A nanobody against a Bacillaceae lipoyl-binding domain-containing protein

The surface this nanobody covers on its target, a lipoyl-binding domain-containing protein from Bacillaceae, is a largely hydrophobic patch of strands and loops. In the starting design, CDR3 makes most of the contacts and also hydrogen bonds to the backbone of one target strand.

Target sequence: MIETIVKSSQSPYYEISREDQMILSPFEGTVSEILMKEKAYFYEWEPILTIRTLAGEIKDVSVPFSGSVVQLLVKAGDKIAINTRLASLQDDLLVTGCD

Starting nanobody: EVQLVESGGGVVQPGGSLRLSCAASGFTFSIATMYWYRQAAGIERELIASIAARGITDYVKSVKGRFTISRDNSENTMYLQMNSLRAEDTGLYYCAKGYPAVSFGGEYYGGPPDYWGQGTLVTVSS

Modelled complex:
């Protein structure tokens, strides 16, 4: 059984080239802390922000690539739902992979 | 530029097998959750299988036990082994990449698809 949070449905007519990677929340809850500023560089697995789940757990949010924070779309204390956009990040490989 | 190129489609009789491939480039394959979708004529594109960066797989009930998704990170390639094919499996098969895998408290989640390939046609008919 597929248990992904994927809800996609974007029209196949989009020809949008995306250079940044959007992070979506898989939980309802609140943003606990913002650990990185916009334009900040991060290393692989470096926490960017934390989320408090409805069950009260604090979860670090991190990615397996290094890069920079393009935009923070939430702030500490914000309530979040499934698929709420949290941040957009730029992967070093994608930036350096341009011709 | 992200590119996903499917191959391996063809015509096969019911009960037969096919192996699809998806060659990927333009992104870090080893950290992406990858998906197979299919689309029959007149029907919405449906997700059929997923494989996380760390290899965890999931399937819709209609293909579970018959299809196997796999990946080779050294070749930047994802596969779909389709066994016991039925007429209802006929359609255009797309690979898709999700947003990068993200860790939430040490658990890994794939994002929704953000790029698709052109598709490879599978026809199951006698």
């Amino acid at each position: 059984m597929i248990e992904t949070i994927v809800k996609s449905s974007q029209s196949p007519y989009y020809e949008i080239s995306r250079e940044d990677q959007m992070i979506l929340s898989p939980f309802e809850g609140t943003v606990s802390e913002i650990l990185m500023k916009e334009k900040a560089y991060f290393y692989e697995w470096e926490p960017i922000l934390t989320i408090r789940t409805l069950a009260g757990e604090i979860k670090d949010v991190s990615v397996p690539f290094s890069g920079s924070v393009v935009q923070l779309l939430v702030k500490a204390g914000d309530k979040i739902a499934i698929n709420t956009r949290l941040a957009s990040l730029q992967d070093d490989l994608l930036v350096t992979g341009c011709d | 530029e992200v590119q996903l190129v499917e191959s391996g489609g063809g015509v096969v009789q019911p009960g037969g097998s096919l192996r699809l491939s998806c060659a990927a480039s333009g992104f870090t394959f080893s950290i992406a959750t990858m998906y197979w979708y299919r689309q029959a004529a007149g029907i919405e594109r449906e997700l059929i299988a997923s494989i996380a960066a760390r290899g965890i797989t999931d399937y819709v009930k209609s293909v579970k036990g018959r299809f196997t998704i796999s990946r080779d990170n050294s070749e930047n390639t994802m596969y779909l082994q389709m066994n016991s094919l039925r007429a209802e499996d006929t359609g255009l098969y797309y690979c898709a990449k999700g947003y990068p895998a993200v860790s939430f408290g040490g658990e890994y989640y794939g994002g929704p698809p953000d790029y698709w390939g052109q598709g490879t046609l599978v026809t199951v008919s006698s």

Every structure and effect described here is computed, not measured. Each variant is made from the baseline, meaning the best design so far, and compared with it. Residues are numbered sequentially along each chain, not by an antibody scheme, and all replacements are in the binder.

The first variant is Y59F+G105A+G111S. Binder Y59 grazes target I2, G105 shares a backbone hydrogen bond with target D60, and G111 has no lasting contact. If tested, this variant should come out behind the baseline. It has no reliably modelled pose. Losing glycines may restrict the shape of CDR3, but no single replacement can be blamed.

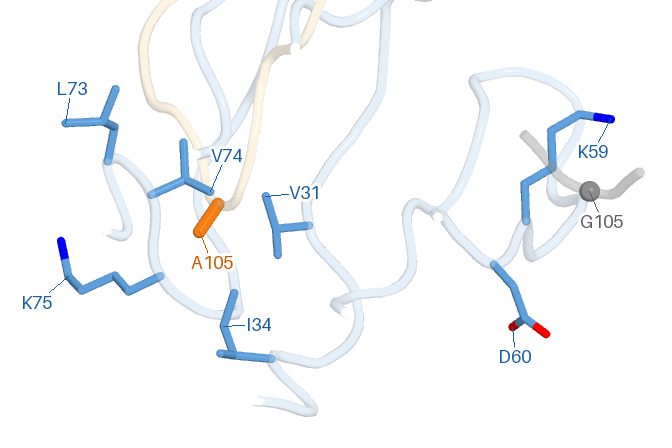
G105A near target K59 and D60, with the old side chain gray, the new one orange and target residues blue. Dashes in these pictures mark polar contacts in a single prediction; a bond that most other predictions lack is treated as absent in the text.

In I31L+Y99G+S103F, the original residues rest on target P64, M22 and W45, respectively, and binder S103 also bonds to the backbone of target S62. The predicted effect is weaker binding. The pose is uncertain, so contacts cannot separate the three replacements.

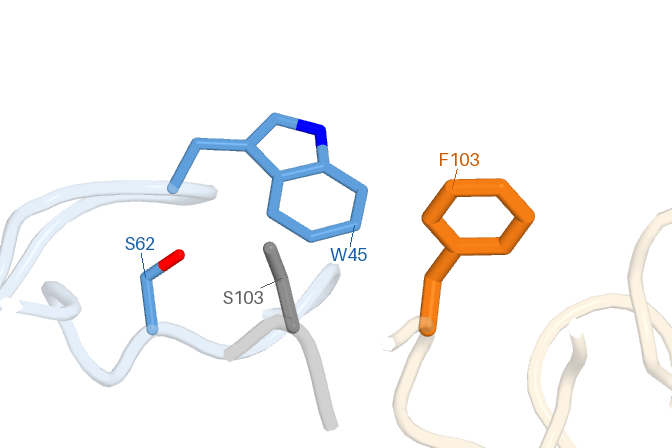
S103F beside target W45 and S62.

G26A+I31T+S103K again changes the residues on target P64 and W45, along with a glycine that has no steady contact. This variant is expected to be less able to bind. No dependable pose emerges to explain why, and the starting design remains the baseline.

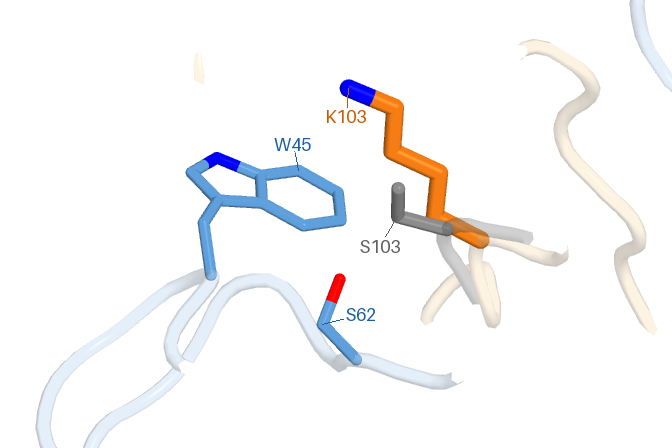
S103K beside target W45 and S62.

F104V shrinks a CDR3 side chain that lies against target S25, P26, F27, I51, V61 and L86. The predictions point to a large gain in affinity, and this becomes the baseline. Valine keeps target P26, F27, I51 and V61 and adds K59. The pose shifts, bringing binder P100 onto target M22 and I23 and binder V102 from target V63 to P26, while binder D58 leaves target I2. The compact side chain may let the whole loop settle more favorably.

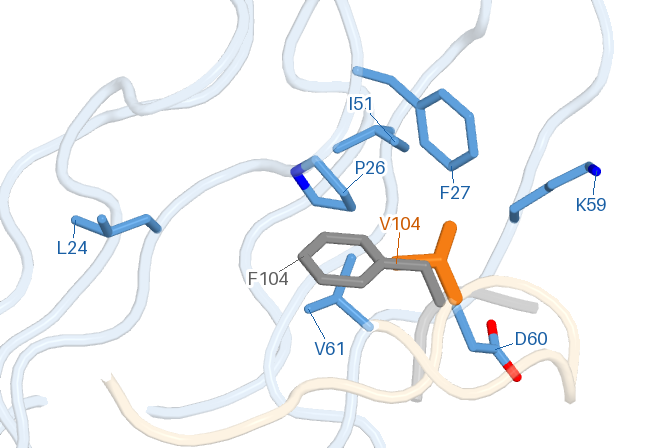
F104V among target P26, F27, I51, K59 and V61.

S30R lengthens a CDR1 residue that only brushes target L93. Relative to the baseline, predicted binding improves greatly, and the replacement is kept. Arginine lies against target D91 and L93 and forms a salt bridge with D91. Nearby, binder F27 now touches target D20, and binder T28 hydrogen bonds to it. The longer reach probably helps anchor CDR1 as a whole.

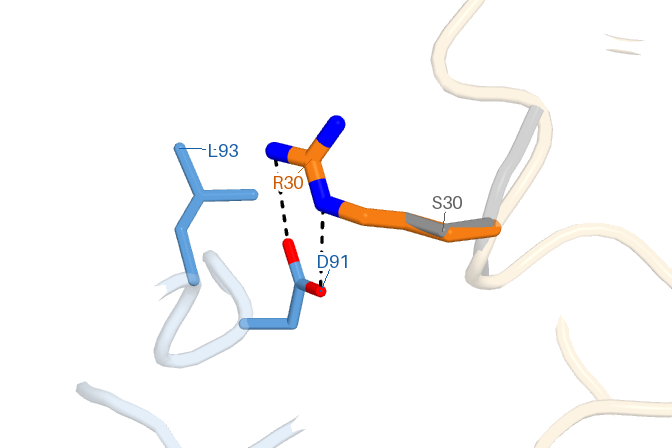
S30R beside target D91 and L93.

Next is G55D+A101M+Y108V. Binder G55 has no steady contact, A101 skims target V63 and P64, and binder Y108 skims target W45 and P64. In a test, this variant should come out ahead, and all three replacements carry forward. The methionine rests on target P64 and the valine on target W45, while the aspartate finds no lasting partner. A closer hydrophobic fit is plausible, though no replacement can be credited alone.

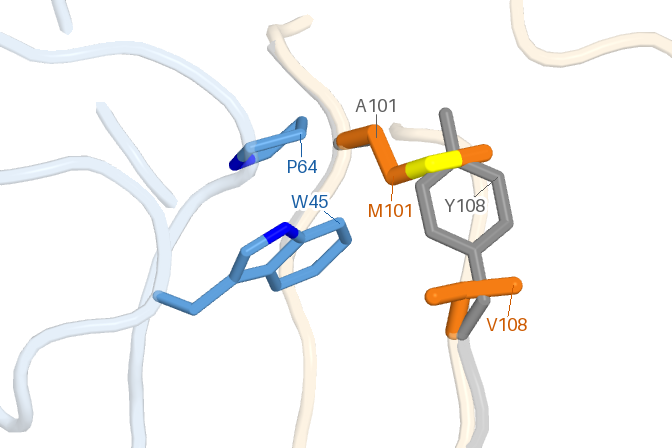
A101M+Y108V with target W45 and P64.

R30K keeps the positive charge of a residue lying against target D91 and L93. Its computed effect is to weaken binding greatly. Lysine retains only L93. Binder F27 and T28 both leave target D20, and T28 turns to target D91 and L93. Charge alone seems insufficient to hold CDR1 in place.

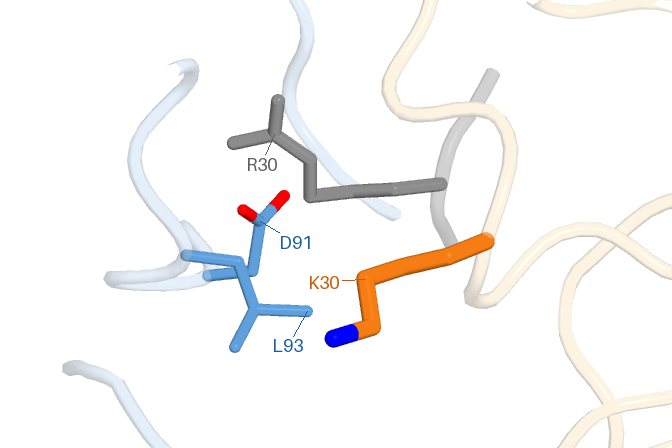
R30K beside target D91 and L93.

R30F puts an uncharged ring at the same contact with target D91 and L93. This variant is expected to be about as able to bind, so the baseline keeps arginine. Phenylalanine touches both residues and adds target F65. Arginine and phenylalanine each end in a broad, flat group that serine and lysine lack, which suggests that covering this surface matters more than pairing charges.

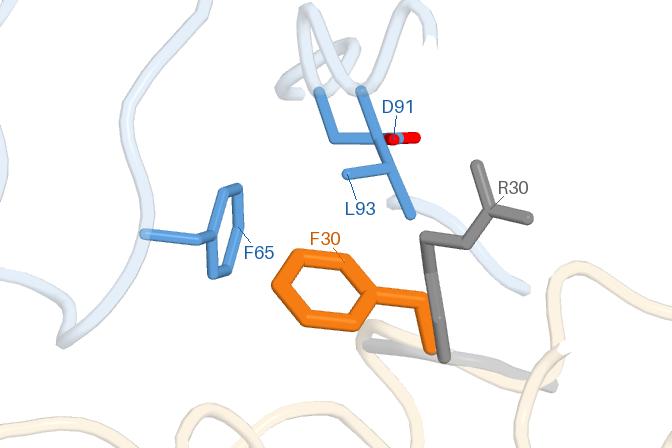
R30F with target F65, D91 and L93.

V102T swaps a methyl for a hydroxyl in a side chain that sits on target I23 and P26. The forecast is a large loss in affinity. Threonine keeps I23 but loses P26, while binder T28 and I31 pick up target Q21. Since valine and threonine have nearly the same shape, the likely cost is placing a polar group in a hydrophobic site.

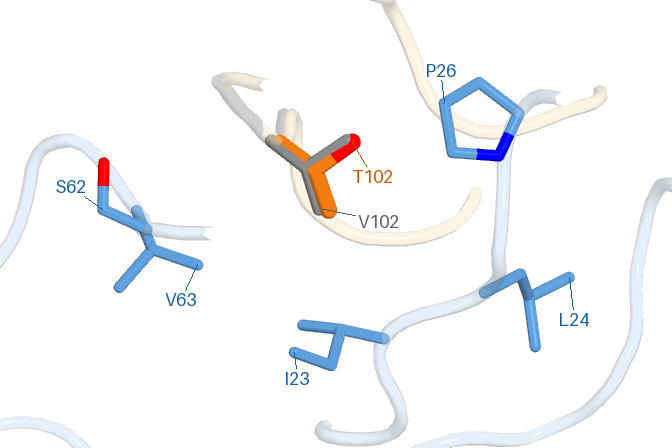
V102T near target I23, P26 and V63.

Y99E replaces a tyrosine that hydrogen bonds to target E19 and R85 and lies across E19, M22 and L24. Against the baseline, modelled binding deteriorates sharply. Glutamate hardly reaches M22 and L24, the pose shifts, and CDR1 lets go of target D20. Losing the ring probably hurts, and a negative charge near target E19 may add repulsion.

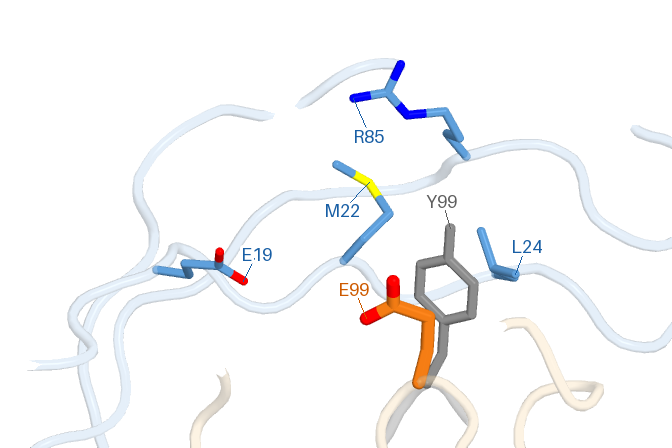
Y99E among target E19, M22, L24 and R85.

Y99F removes only the hydroxyl from the tyrosine that bonds to target E19 and R85. If tested, it should fall behind the baseline. The ring stays on target M22 and L24, but both hydrogen bonds and the packing against E19 disappear. The predicted loss is smaller than with glutamate, suggesting that ring and hydroxyl each contribute.

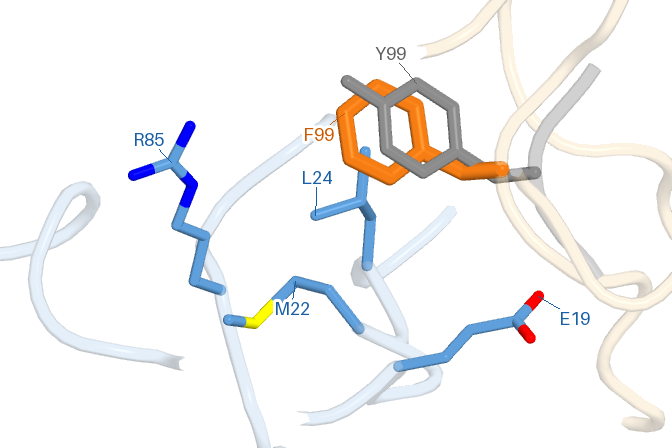
Y99F among target E19, M22, L24 and R85.

P112L changes a CDR3 proline that rests on target L24. The replacement is predicted to weaken binding. Although larger, leucine makes no stable contact, and binder A53 loses target P64. Proline restricts the backbone, so it may hold the loop in a shape that reaches the target.

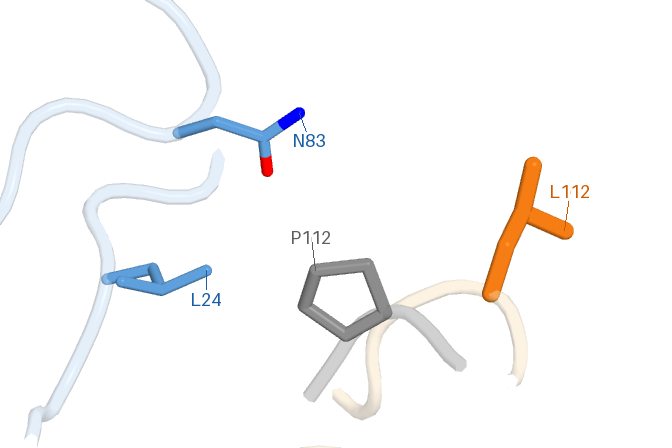
P112L near target L24 and N83.

Y99P puts proline in place of the tyrosine spanning target E19, M22, L24 and R85. This variant is expected to be far less able to bind. Of those partners only L24 remains, and the pose shifts. Proline lacks tyrosine's reach and hydroxyl, and its rigid backbone may also distort CDR3.

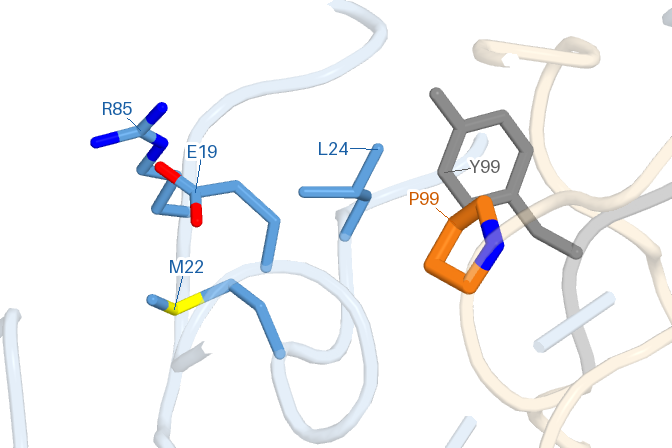
Y99P among target E19, M22, L24 and R85.

Y99D presents a short acid to the same target residues, E19, M22, L24 and R85. The computed result is a large loss in affinity. Aspartate touches only M22, and CDR1 comes away from target D20. As with glutamate, any attraction to target R85 apparently cannot make up for the missing ring and hydrogen bonds.

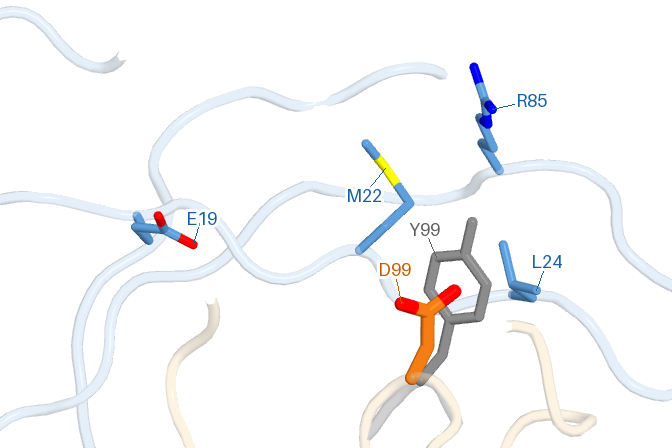
Y99D among target E19, M22, L24 and R85.

S103I enlarges a residue that touches target W45 and bonds through its backbone to target S62. Relative to the baseline, predicted binding deteriorates. Isoleucine keeps both interactions and adds target V63 and P64. However, binder I56 and V108 lose target W45, and binder V104 loses target I51. The added bulk seems to gain contacts at its neighbors' expense.

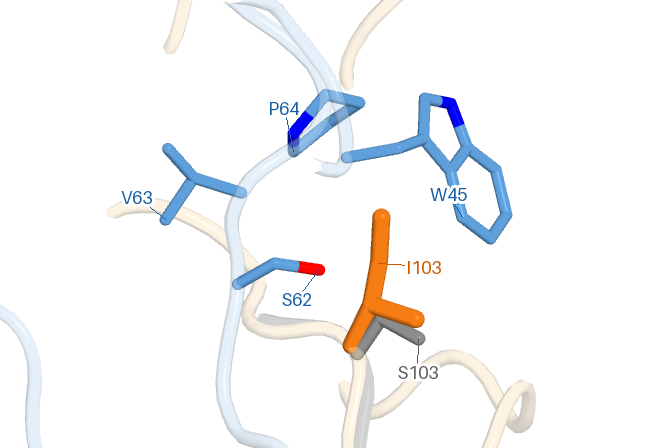
S103I with target W45, S62, V63 and P64.

V102F introduces an aromatic ring where valine meets target I23 and P26. In a test, it should come out far behind the baseline. No trustworthy pose is available to show new contacts. Taken with the threonine result, this suggests a site that is tight as well as hydrophobic.

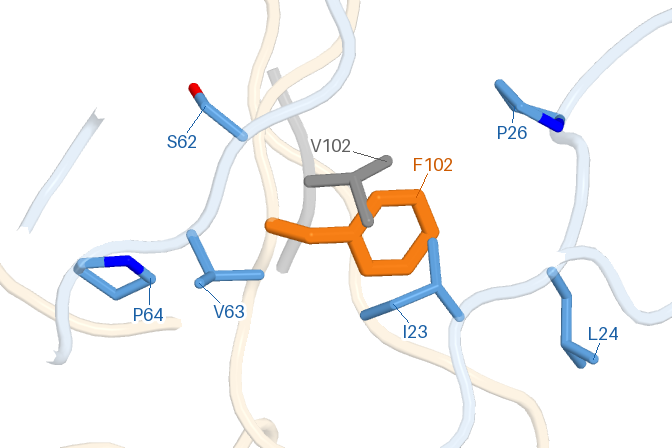
V102F near target I23, P26, V63 and P64.

S103F, now on its own, replaces the serine that contacts target W45 and S62. Its modelled effect is weaker binding. Phenylalanine keeps W45 and the backbone bond and adds target P64. As with isoleucine, binder I56 and V108 leave target W45 and binder V104 leaves target I51, which supports crowding as the cause.

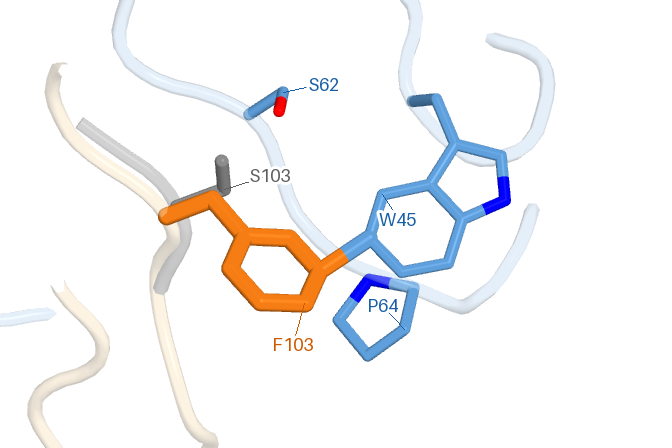
S103F with target W45, S62 and P64.

I31L+P100F+V104F spans CDR1 and CDR3. The isoleucine rests on target F65 and D91, the proline grazes target D20, M22, I23 and F65, and the valine meets target P26, F27, I51 and K59. This variant is predicted to be far less able to bind. Leucine keeps the same partners, binder F100 spreads over target D20 to I23, V63, F65 and L89, and binder F104 regains its starting contacts. The pose shifts, and binder T28 loses its hydrogen bonds to target D20. The earlier F104V result makes position 104 a suspect, but its share here is not isolated.

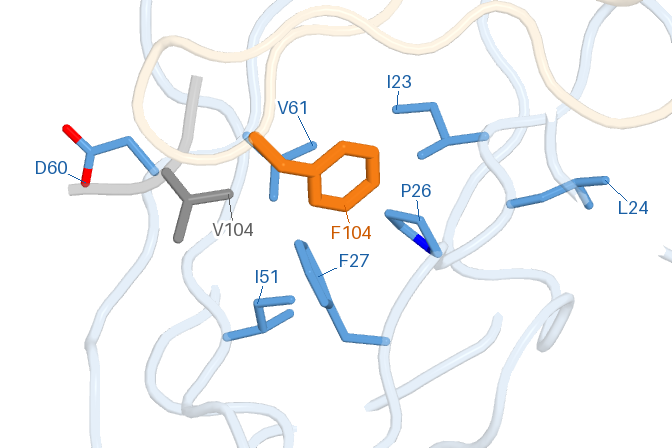
V104F among target P26, F27, I51 and V61.

V104Y places tyrosine where valine contacts target P26, F27, I51 and K59. Predicted binding persists essentially unchanged, and the baseline keeps valine. Tyrosine has the same partners, without phenylalanine's contacts to target S25 and L86. How the side chain sits therefore seems to matter more than its size. The hydroxyl may keep the ring out of phenylalanine's position, though the contacts do not establish this.

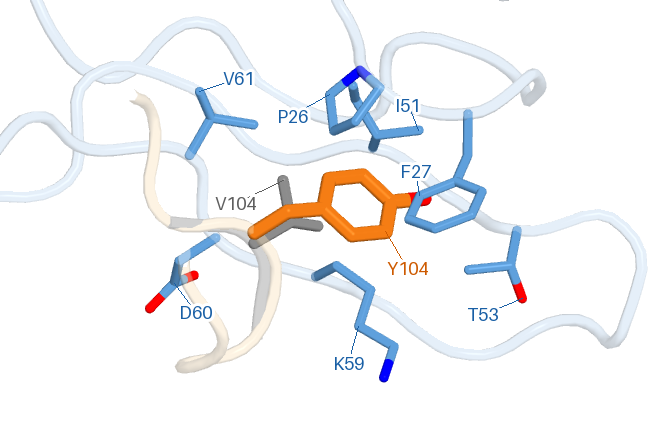
V104Y among target P26, F27, I51, T53 and K59.

The best design overall carries S30R+G55D+A101M+F104V+Y108V. Its interface is confidently modelled, and it is predicted to bind far better than the starting nanobody.

Final nanobody: EVQLVESGGGVVQPGGSLRLSCAASGFTFRIATMYWYRQAAGIERELIASIAARDITDYVKSVKGRFTISRDNSENTMYLQMNSLRAEDTGLYYCAKGYPMVSVGGEVYGGPPDYWGQGTLVTVSS

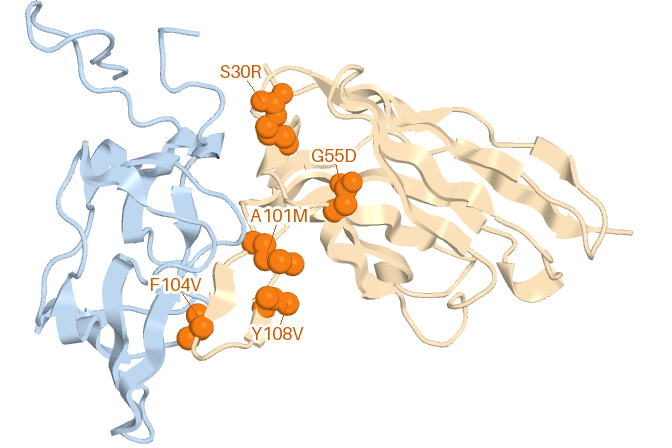
The final complex, with the target pale blue, the binder pale orange and side chains that differ from the start as orange spheres.

The predictions favor a binder whose CDR3 pairs with the backbone of target D60 and S62 and fits closely over the surrounding hydrophobic surface. Binder position 99 does best with tyrosine, which covers target M22 and L24 while bonding to E19 and R85. Position 102 favors a compact, nonpolar valine, 103 a small serine and 112 proline. At 104, valine or tyrosine suits target P26, F27, I51 and K59. Methionine at binder position 101 and valine at 108 cover target P64 and W45, though they are supported only as a set with G55D. In CDR1, position 30 favors a broad arginine or phenylalanine against target D91 and L93, with binder F27 and T28 holding target D20.

The same predictions argue against serine or lysine at 30, losing the ring or hydroxyl at 99, polarity or bulk at 102, bulk at 103, phenylalanine at 104 and leucine at 112. They also disfavor extra contacts at one position when these displace the contacts of its neighbors.